# Shaping a nanobody against a helix-hairpin-helix protein

Our target is a helix-hairpin-helix DNA-binding motif class 1 domain-containing protein from a marine sediment metagenome, possibly just one domain of it. The site spans several helices and neighboring loops, mixing hydrophobic and charged side chains.

The target sequence: MIGFIKGKLAIKSTEYVLVDVNGVGYQIFISLKTLLSLPKVGNEIIFYTYTYLRDDSLRLYGFLNKEDKKMFENLLQISGIGPKVALAVHSVFNSNEFKEAILNQDVDLIRTIPGVGKKTALRLILELREKLELPELEKITKVEIPDKVLVIMKEAKQALRNLGFKPSEINESLEGFPTEGEQVITIEKFIRYALKNLRGY

Our starting nanobody, 119 residues long: EVQLLESGGGLVQPGGSLRLSCAASGRISIIYFMAWFRQAPGKERELVSEITLPGSTNYADSVKGRFTISRDNSKNTLYLQMNSLKPEDTAVYYCNAYAQVGGEADLYWGQGTLVTVSS

In silico complex, binder last:
């Protein structure tokens, strides 16, 4: 997996750039908003990259920051969302506008994205609301915690997702975890329990 | 095909005002964002301001508080109100749009309008 590419910006086009790394030109697909914000050809640049592998192709998708790469990764996990549509989100919306459209369940606005119909818009709303809420858990530290076990469980699920487990595997691995009783429940206990059930991990 | 036609450029004294317009024409299904770019002689083209489909605006630091972007969706027209103009605002101003035509979205540029700020 190629995590980033650092080099000289050699070519800009409407869909991609070439980054020269010691005589090797890497083709990196980018959003239109990223293209419009790039420095002059010949300057040093760093892209955070996602490696997209299919039967007959390998492509690099590039982002100027980790938050945009994370959103792209989240979009690709949704059935019916390919890289072209996921990049189009970054060209149509800024990060806050897209998050607001998802949280407000604005189907009509989300349908404006090229390649997104009504069913796909509803799926985006349903699935991305959960993923957007997980990062919000880190912000809860400045707010009174209403349910300690729920917060810990959400953090544990996110940690397991970061290790590469699917949501269905994670949910199954946590079945039967004792959430009742007087013991102190920690993120470590959740993760240890889940990993025992995921076998070989 | 989409055509972007800029107007409203000209010569103005420092401290003066101009209003740029950009009319988008063609068989446009949707405009995802519109923006103003400028290019001074010997410089790279730079973003001045943009407005997204939901209506969020962004401005380059050098123009914040002096320039205002707006649009008329019924006419597919973009505006840039430029106040308190300075000699460093002298440039060719380009209209830019990301728009869908016939199911395909692409980036379109106008030919530009010259703004000269000089005494």
């Amino acid at each position: 997996m190629i995590g980033f590419i650092k080099g000289k910006l050699a070519i800009k086009s409407t869909e991609y750039v070439l980054v020269d790394v010691n005589g090797v030109g890497y083709q990196i697909f980018i959003s239109l908003k990223t293209l419009l914000s790039l420095p002059k050809v010949g300057n040093e640049i760093i892209f955070y990259t996602y490696t997209y592998l299919r039967d007959d192709s390998l492509r690099l998708y590039g982002f100027l920051n980790k938050e945009d790469k994370k959103m792209f990764e989240n979009l690709l996990q949704i059935s019916g969302i390919g890289p072209k549509v996921a990049l189009a989100v970054h060209s149509v919306f800024n990060s806050n506008e897209f998050k607001e459209a998802i949280l407000n369940q604005d189907v009509d606005l989300i349908r404006t994205i090229p390649g997104v119909g009504k069913k796909t818009a509803l799926r985006l709303i349903l699935e991305l609301r959960e993923k957007l809420e997980l990062p919000e858990l880190e912000k809860i530290t400045k707010v009174e915690i209403p349910d300690k076990v729920l917060v810990i469980m959400k953090e544990a699920k996110q940690a397991l997702r970061n290790l590469g487990f699917k949501p269905s595997e994670i949910n199954e691995s946590l079945e039967g975890f004792p959430t009742e009783g007087e013991q102190v429940i920690t993120i470590e206990k959740f993760i240890r329990y889940a990993l025992k059930n995921l076998r070989g991990y | 095909e989409v055509q972007l036609l800029e107007s409203g450029g000209g010569l103005v004294q420092p401290g003066g005002s101009l209003r740029l317009s950009c009319a988008a024409s063609g068989r446009i299904s949707i405009i995802y964002f519109m923006a103003w770019f400028r290019q001074a002689p010997g410089k790279e083209r730079e973003l001045v301001s943009e407005i997204t489909l939901p209506g969020s605006t962004n401005y380059a630091d050098s123009v914040k508080g002096r320039f205002t972007i707006s649009r008329d969706n019924s006419k597919n027209t973009l505006y840039l109100q430029m106040n308190s103009l300075k000699p460093e605002d002298t440039a060719v101003y380009y209209c830019n749009a990301y728009a869908q035509v016939g199911g395909e979205a692409d980036l379109y540029w106008g030919q530009g309008t010259l703004v000269t700020v000089s005494s």

Numbering is sequential along each chain, with no antibody scheme. Every structure and outcome here is computed, not measured, with each change judged from a predicted interface. We compare each mutant with the working design, the best one so far.

## 1. Y98W

We begin in CDR3, where binder Y98 rests against target L32 and S91. With tryptophan there, predicted affinity decreases. No reliable pose emerges, so we can only suspect that the larger ring fits poorly.

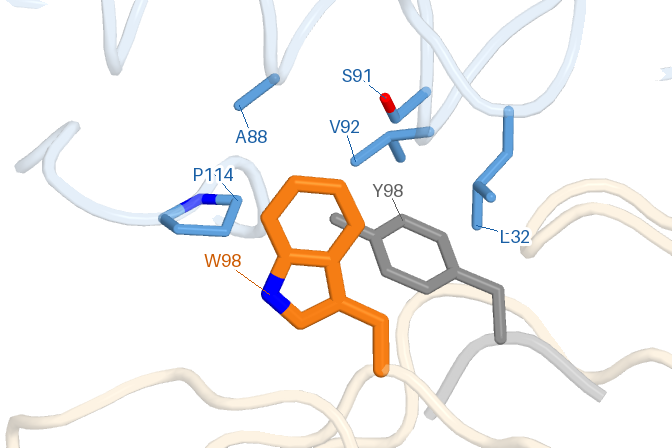
Y98W near target L32, A88, S91, V92 and P114, with the old side chain gray, the new one orange and the target's residues blue. In every panel, a dashed line is a polar contact in that particular model; the text follows the consensus of the predictions, so the two can differ.

## 2. T52I

In CDR2, binder T52 touches target E97 and hydrogen-bonds to it. The isoleucine mutant comes out behind in the prediction. Its placement is uncertain, but isoleucine has no hydroxyl, so it probably deprives the carboxylate of a partner.

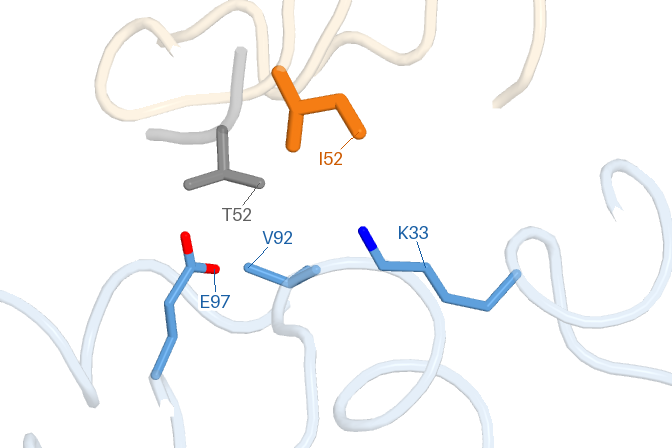
T52I beside target K33, V92 and E97.

## 3. T52Y

Now the same threonine, with its bond to target E97, becomes tyrosine. Predicted affinity is about unchanged. Y52 hydrogen-bonds to target K33 and lies against F93 and N94, while binder F33 leaves K33 and binder E44 loses its bond to the target's K40 backbone. Gains and losses may cancel.

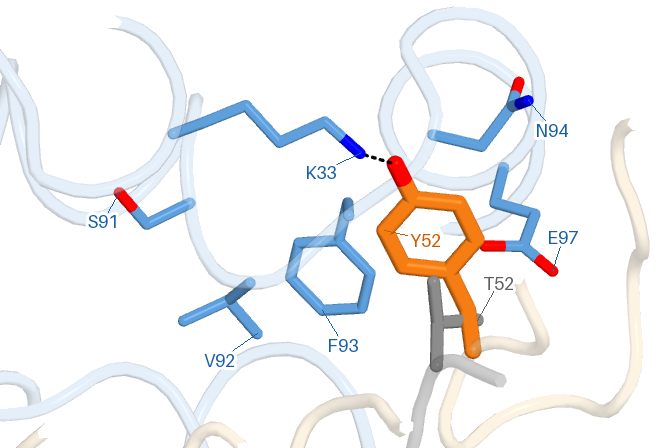
T52Y with target K33, F93, N94 and E97.

## 4. I30H, F33T, E50Y, S56H

Binder I30 touches target T112, and F33 covers target K33 and L36. Binder E50 forms a salt bridge with K33, and S56 hydrogen-bonds to target E97. Replacing all four is disfavored by the calculation, and no dependable pose results. Disrupting both polar links may be costly, but we cannot single out a change.

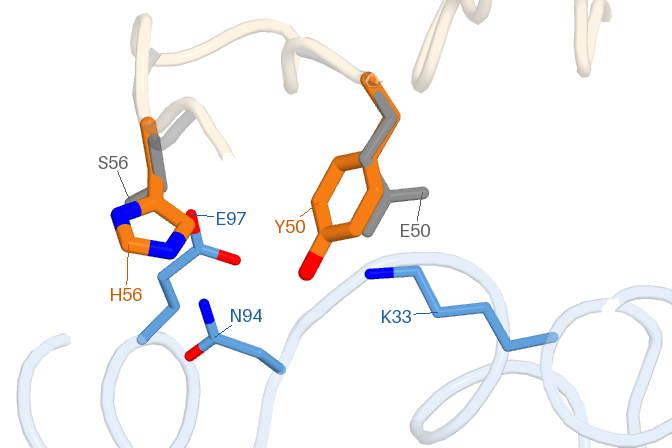
S56H and E50Y laid onto the earlier design's pose, near target K33, N94 and E97.

## 5. I30T, Y32I, F33R, P54L

Alongside binder I30, on target T112, and F33, on K33 and L36, we change two more positions. Binder Y32 contacts target V92, T112 and P114 and bonds to the T112 backbone; binder P54 meets target F93, E97 and L109. This mutant is predicted to bind worse, with no trustworthy pose. Losing the tyrosine or putting arginine near target K33 could each contribute.

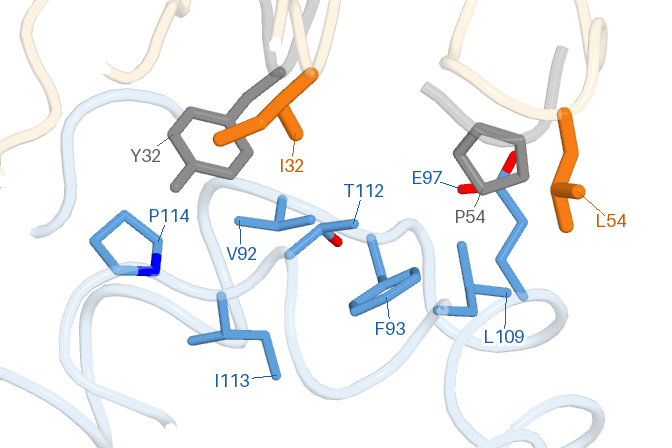
Y32I and P54L among target V92, F93, E97, L109, T112 and P114.

## 6. F33T

Here we alter only binder F33, the CDR1 ring against target K33 and L36. The prediction is roughly a tie. Threonine merely grazes target S91 and V92, and the binder loses its E44 bond to the K40 backbone and its L53 contact with L109. Apparently the ring is dispensable.

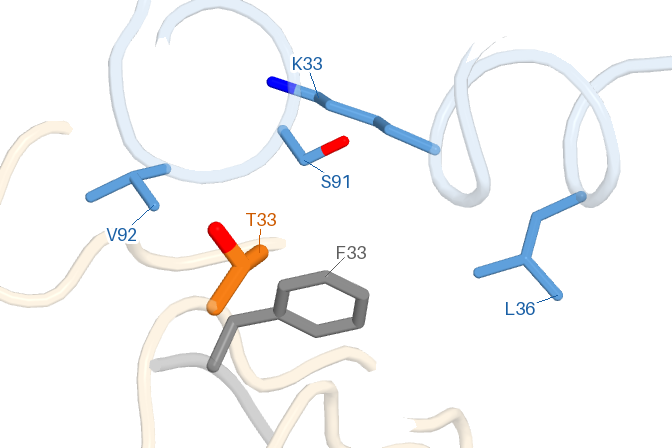
F33T with target K33, L36, S91 and V92.

## 7. P54L

Next, leucine alone replaces binder P54, which sits against target F93, E97 and L109. Predicted affinity increases, and this becomes the working design. Leucine keeps the same three neighbors, while binder F33, E44 and L53 lose links to target K33, K40 and L109, respectively. The contacts don't explain the gain, though leucine may fill this partly hydrophobic patch more fully.

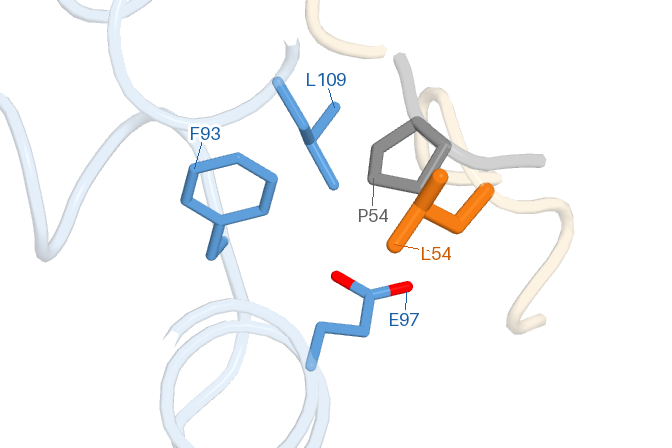
P54L against target F93, E97 and L109.

## 8. Y98W

With L54 in place, we return to binder Y98, still on target L32 and S91. Tryptophan is inferior by the score. It keeps both neighbors and reaches target V92 and P114, but binder W109 loses target L36. Perhaps the bigger ring shifts the fit: touching more residues need not help.

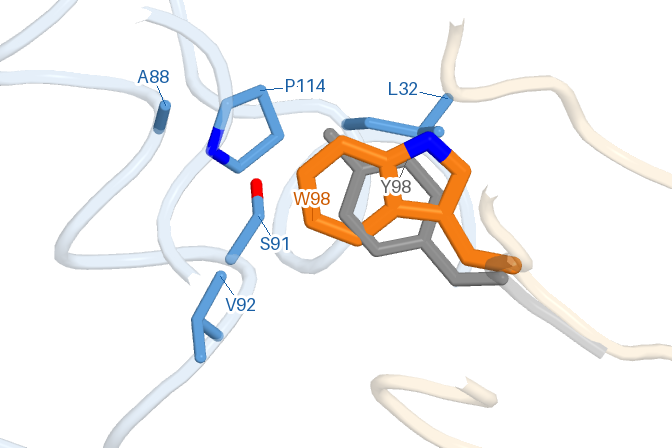
Y98W beside target L32, S91, V92 and P114.

## 9. L54G

Glycine now replaces binder L54, which contacts target F93, E97 and L109. Predicted affinity decreases sharply, and the complex has no convincing pose. Removing the side chain probably uncovers the patch and may loosen CDR2.

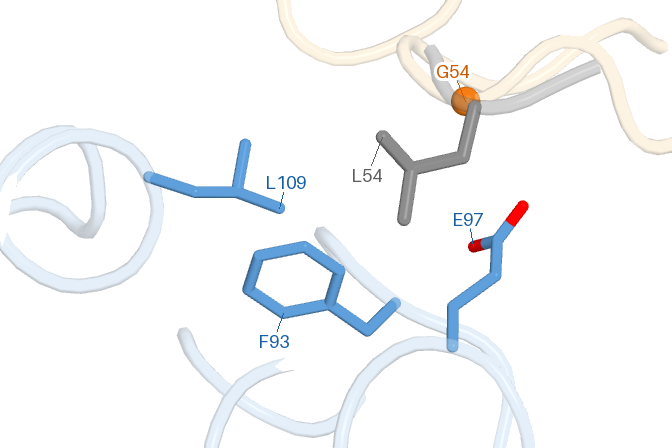
L54G near target F93, E97 and L109.

## 10. T52R, L53I, Q100N, A105L

In CDR2, binder T52 bonds to target E97, and L53 only brushes target L109. In CDR3, binder Q100 skims target T112 and P114, and A105 skims P114. The mutant comes out ahead in the prediction, so we carry all four changes forward.

R52 forms a salt bridge with target E97 and bonds to the V92 backbone, while I53 settles on L109. N100 bonds to the target's T112 backbone, and L105 covers A88, V92 and P114. Binder Y32 and Y98 gain hydrogen bonds to target T112 and S91, though a few packing contacts disappear. Charge pairing and fuller packing plausibly help, but the credit belongs to the group.

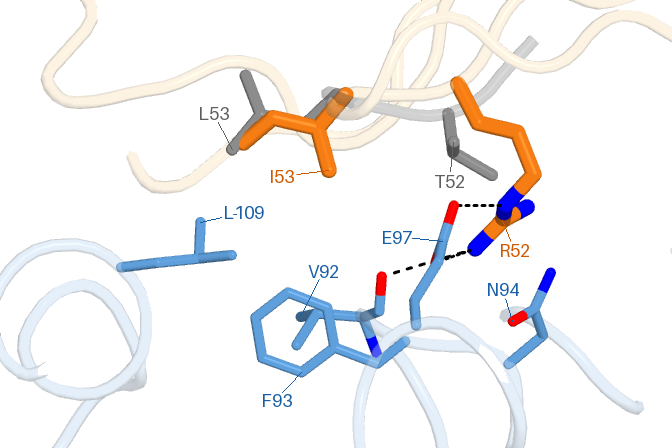
T52R and L53I with target V92, F93, N94, E97 and L109.

## 11. F33I

Binder F33, at this point resting on target L36, becomes isoleucine. The mutant is predicted to bind far better and takes over as the working design. I33 lies against target K33, binder F37 regains target L36, and binder Y32 now touches target I113 and bonds to its backbone.

A compact hydrophobic side chain may let these neighbors seat more closely. Threonine made no real difference earlier, so shrinking alone may not suffice, although that mutant had a different background.

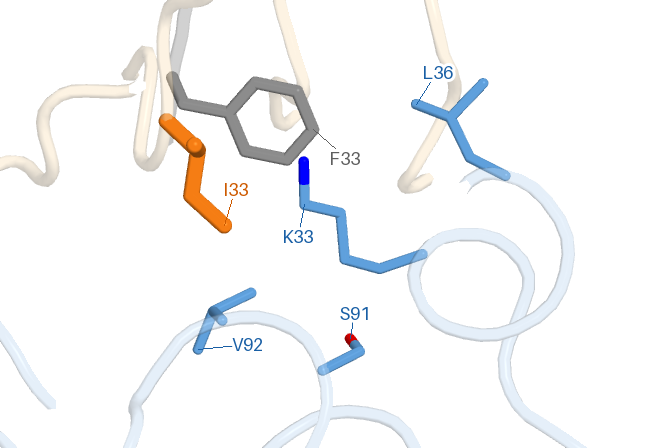
F33I beside target K33, L36, S91 and V92.

## 12. Y32S, I33F, S56G, N96L

Binder Y32 touches target V92, T112 and I113, hydrogen-bonding to the latter two. Binder I33 meets target K33, S56 bonds to E97, and N96 barely reaches L36. Changing all four is strongly disfavored by the calculation, leaving no credible pose. Restoring phenylalanine undoes the previous gain's change, and stripping Y32 and S56 probably adds to the cost.

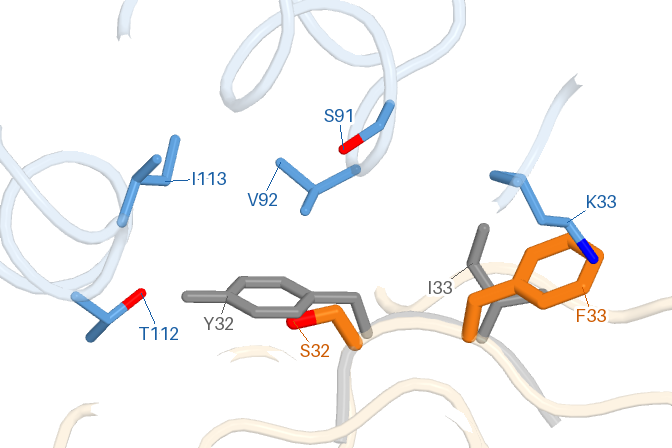
Y32S and I33F laid onto the earlier design's pose, near target K33, V92, T112 and I113.

## 13. R52K

Binder R52 pairs with target E97, touches N94 and bonds to the V92 backbone. Lysine keeps the charge, and predicted affinity decreases. K52 still touches E97 but makes neither the salt bridge nor the backbone bond. Arginine's broad guanidinium group can probably span two partners where lysine's single amino group cannot.

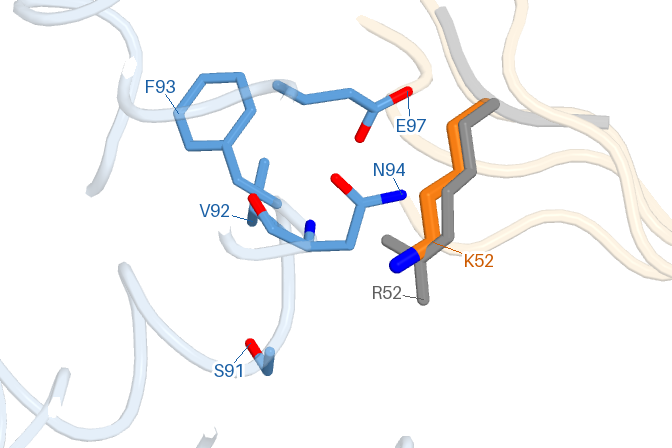
R52K with target V92, N94 and E97.

## 14. I53L, L54A, N100R, L105P

Binder I53 and L54 share target L109, with L54 also on E97. Binder N100 bonds to the target's T112 backbone and touches P114, while L105 covers A88, V92 and P114. This mutant comes out far behind in the prediction.

L53 moves to target T112 and A54 meets F93 and E97, so both leave L109. R100 loses the backbone bond, and P105 retains only P114. Binder Y32 also loses bonds, and R52 approaches the like-charged target K33. The damage is probably shared.

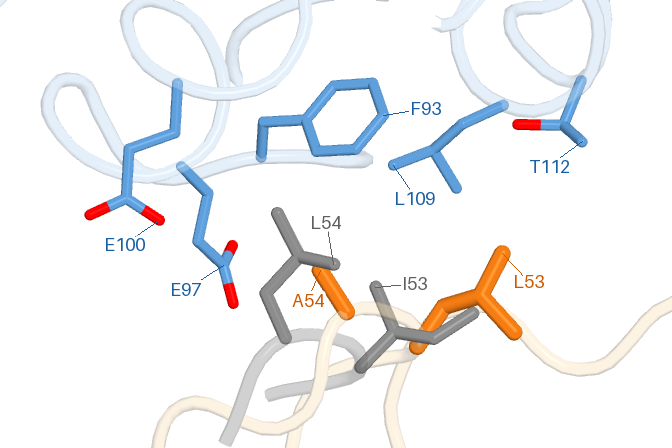
L54A and I53L near target F93, E97, L109 and T112.

## 15. L54D

Aspartate replaces binder L54, which lies on target E97 and L109. By the score, the mutant is far inferior. D54 loses L109 and puts a negative charge beside E97; binder S56 loses its E97 bond, and R52 nears target K33. Repulsion and lost hydrophobic contact are the likely causes.

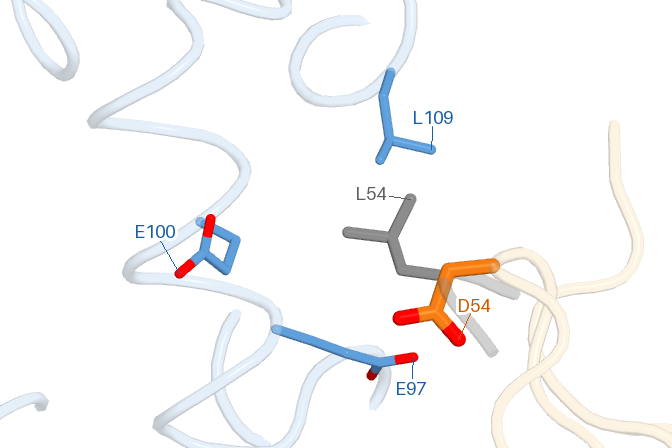
L54D beside target E97, E100 and L109.

## 16. G103N

In CDR3, binder G103 makes only glancing contact with target P114. With asparagine, predicted affinity holds about steady, so we keep glycine. N103 does rest on P114, but this contact seems to add little.

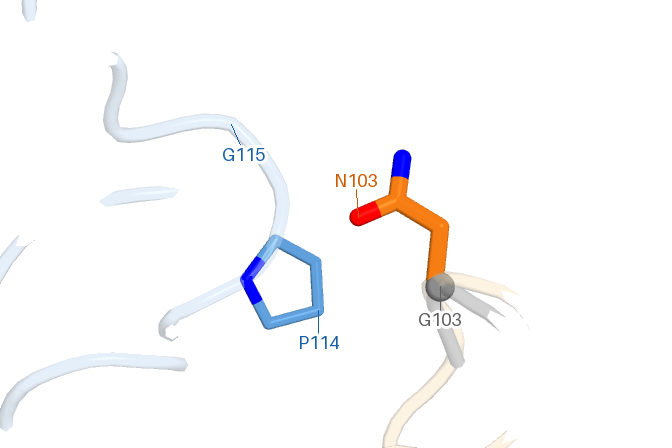
G103N next to target P114 and G115.

## 17. Y32N, E50N, S56H, N96F

Binder Y32 touches target V92 and bonds to T112 and I113. Binder E50 pairs with target K33, S56 bonds to E97, and N96 grazes L36. The mutant is predicted to bind much worse and cannot be placed reliably. Disturbing several polar anchors at once is a plausible reason, though no change is isolated.

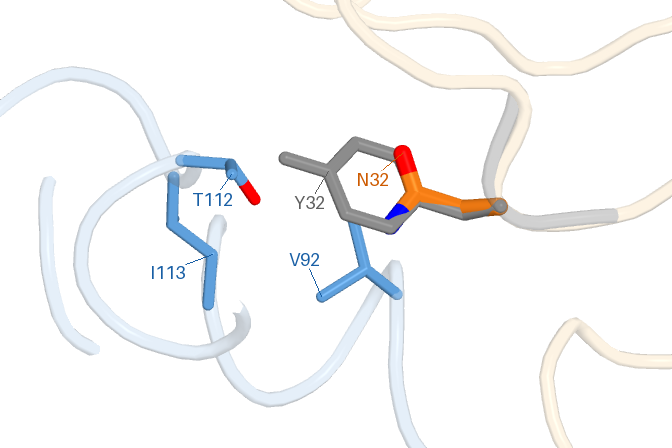
Y32N laid onto the earlier design's pose, near target V92, T112 and I113.

## What this target wants

Our best design is mutant 11, carrying F33I, T52R, L53I, P54L, Q100N and A105L. Its modelled interface is confident, and it is predicted to bind far better than the start.

Its sequence: EVQLLESGGGLVQPGGSLRLSCAASGRISIIYIMAWFRQAPGKERELVSEIRILGSTNYADSVKGRFTISRDNSKNTLYLQMNSLKPEDTAVYYCNAYANVGGELDLYWGQGTLVTVSS

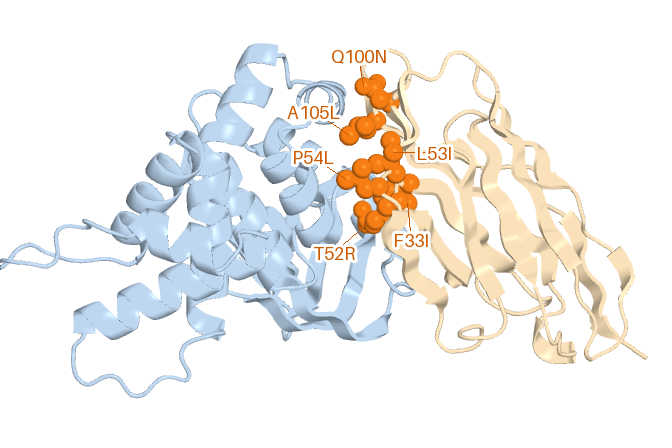
The final complex, with the target pale blue, the binder pale orange and side chains that differ from the start as orange spheres.

The clearest lessons come from single changes. The predictions favor isoleucine at binder position 33, against target K33, and leucine at 54, over target E97 and L109. At binder 52 they prefer arginine to lysine, for reaching both E97 and the V92 backbone. At 98 they prefer tyrosine, beside target L32 and S91.

Other preferences rest on modelled contacts and grouped changes. Binder Y32 and N100 offer hydrogen bonds to the target around T112, while E50 and S56 supply partners for target K33 and E97. Hydrophobic I53 covers target L109, L105 covers A88, V92 and P114, and F37, L107 and W109 gather around target L36.

The predictions disfavor glycine or aspartate at binder 54, isoleucine at 52, tryptophan at 98, and every combination tried that replaces Y32. Overall, they favor well-fitted hydrophobic side chains, with polar partners placed precisely against the target's charges and exposed backbone.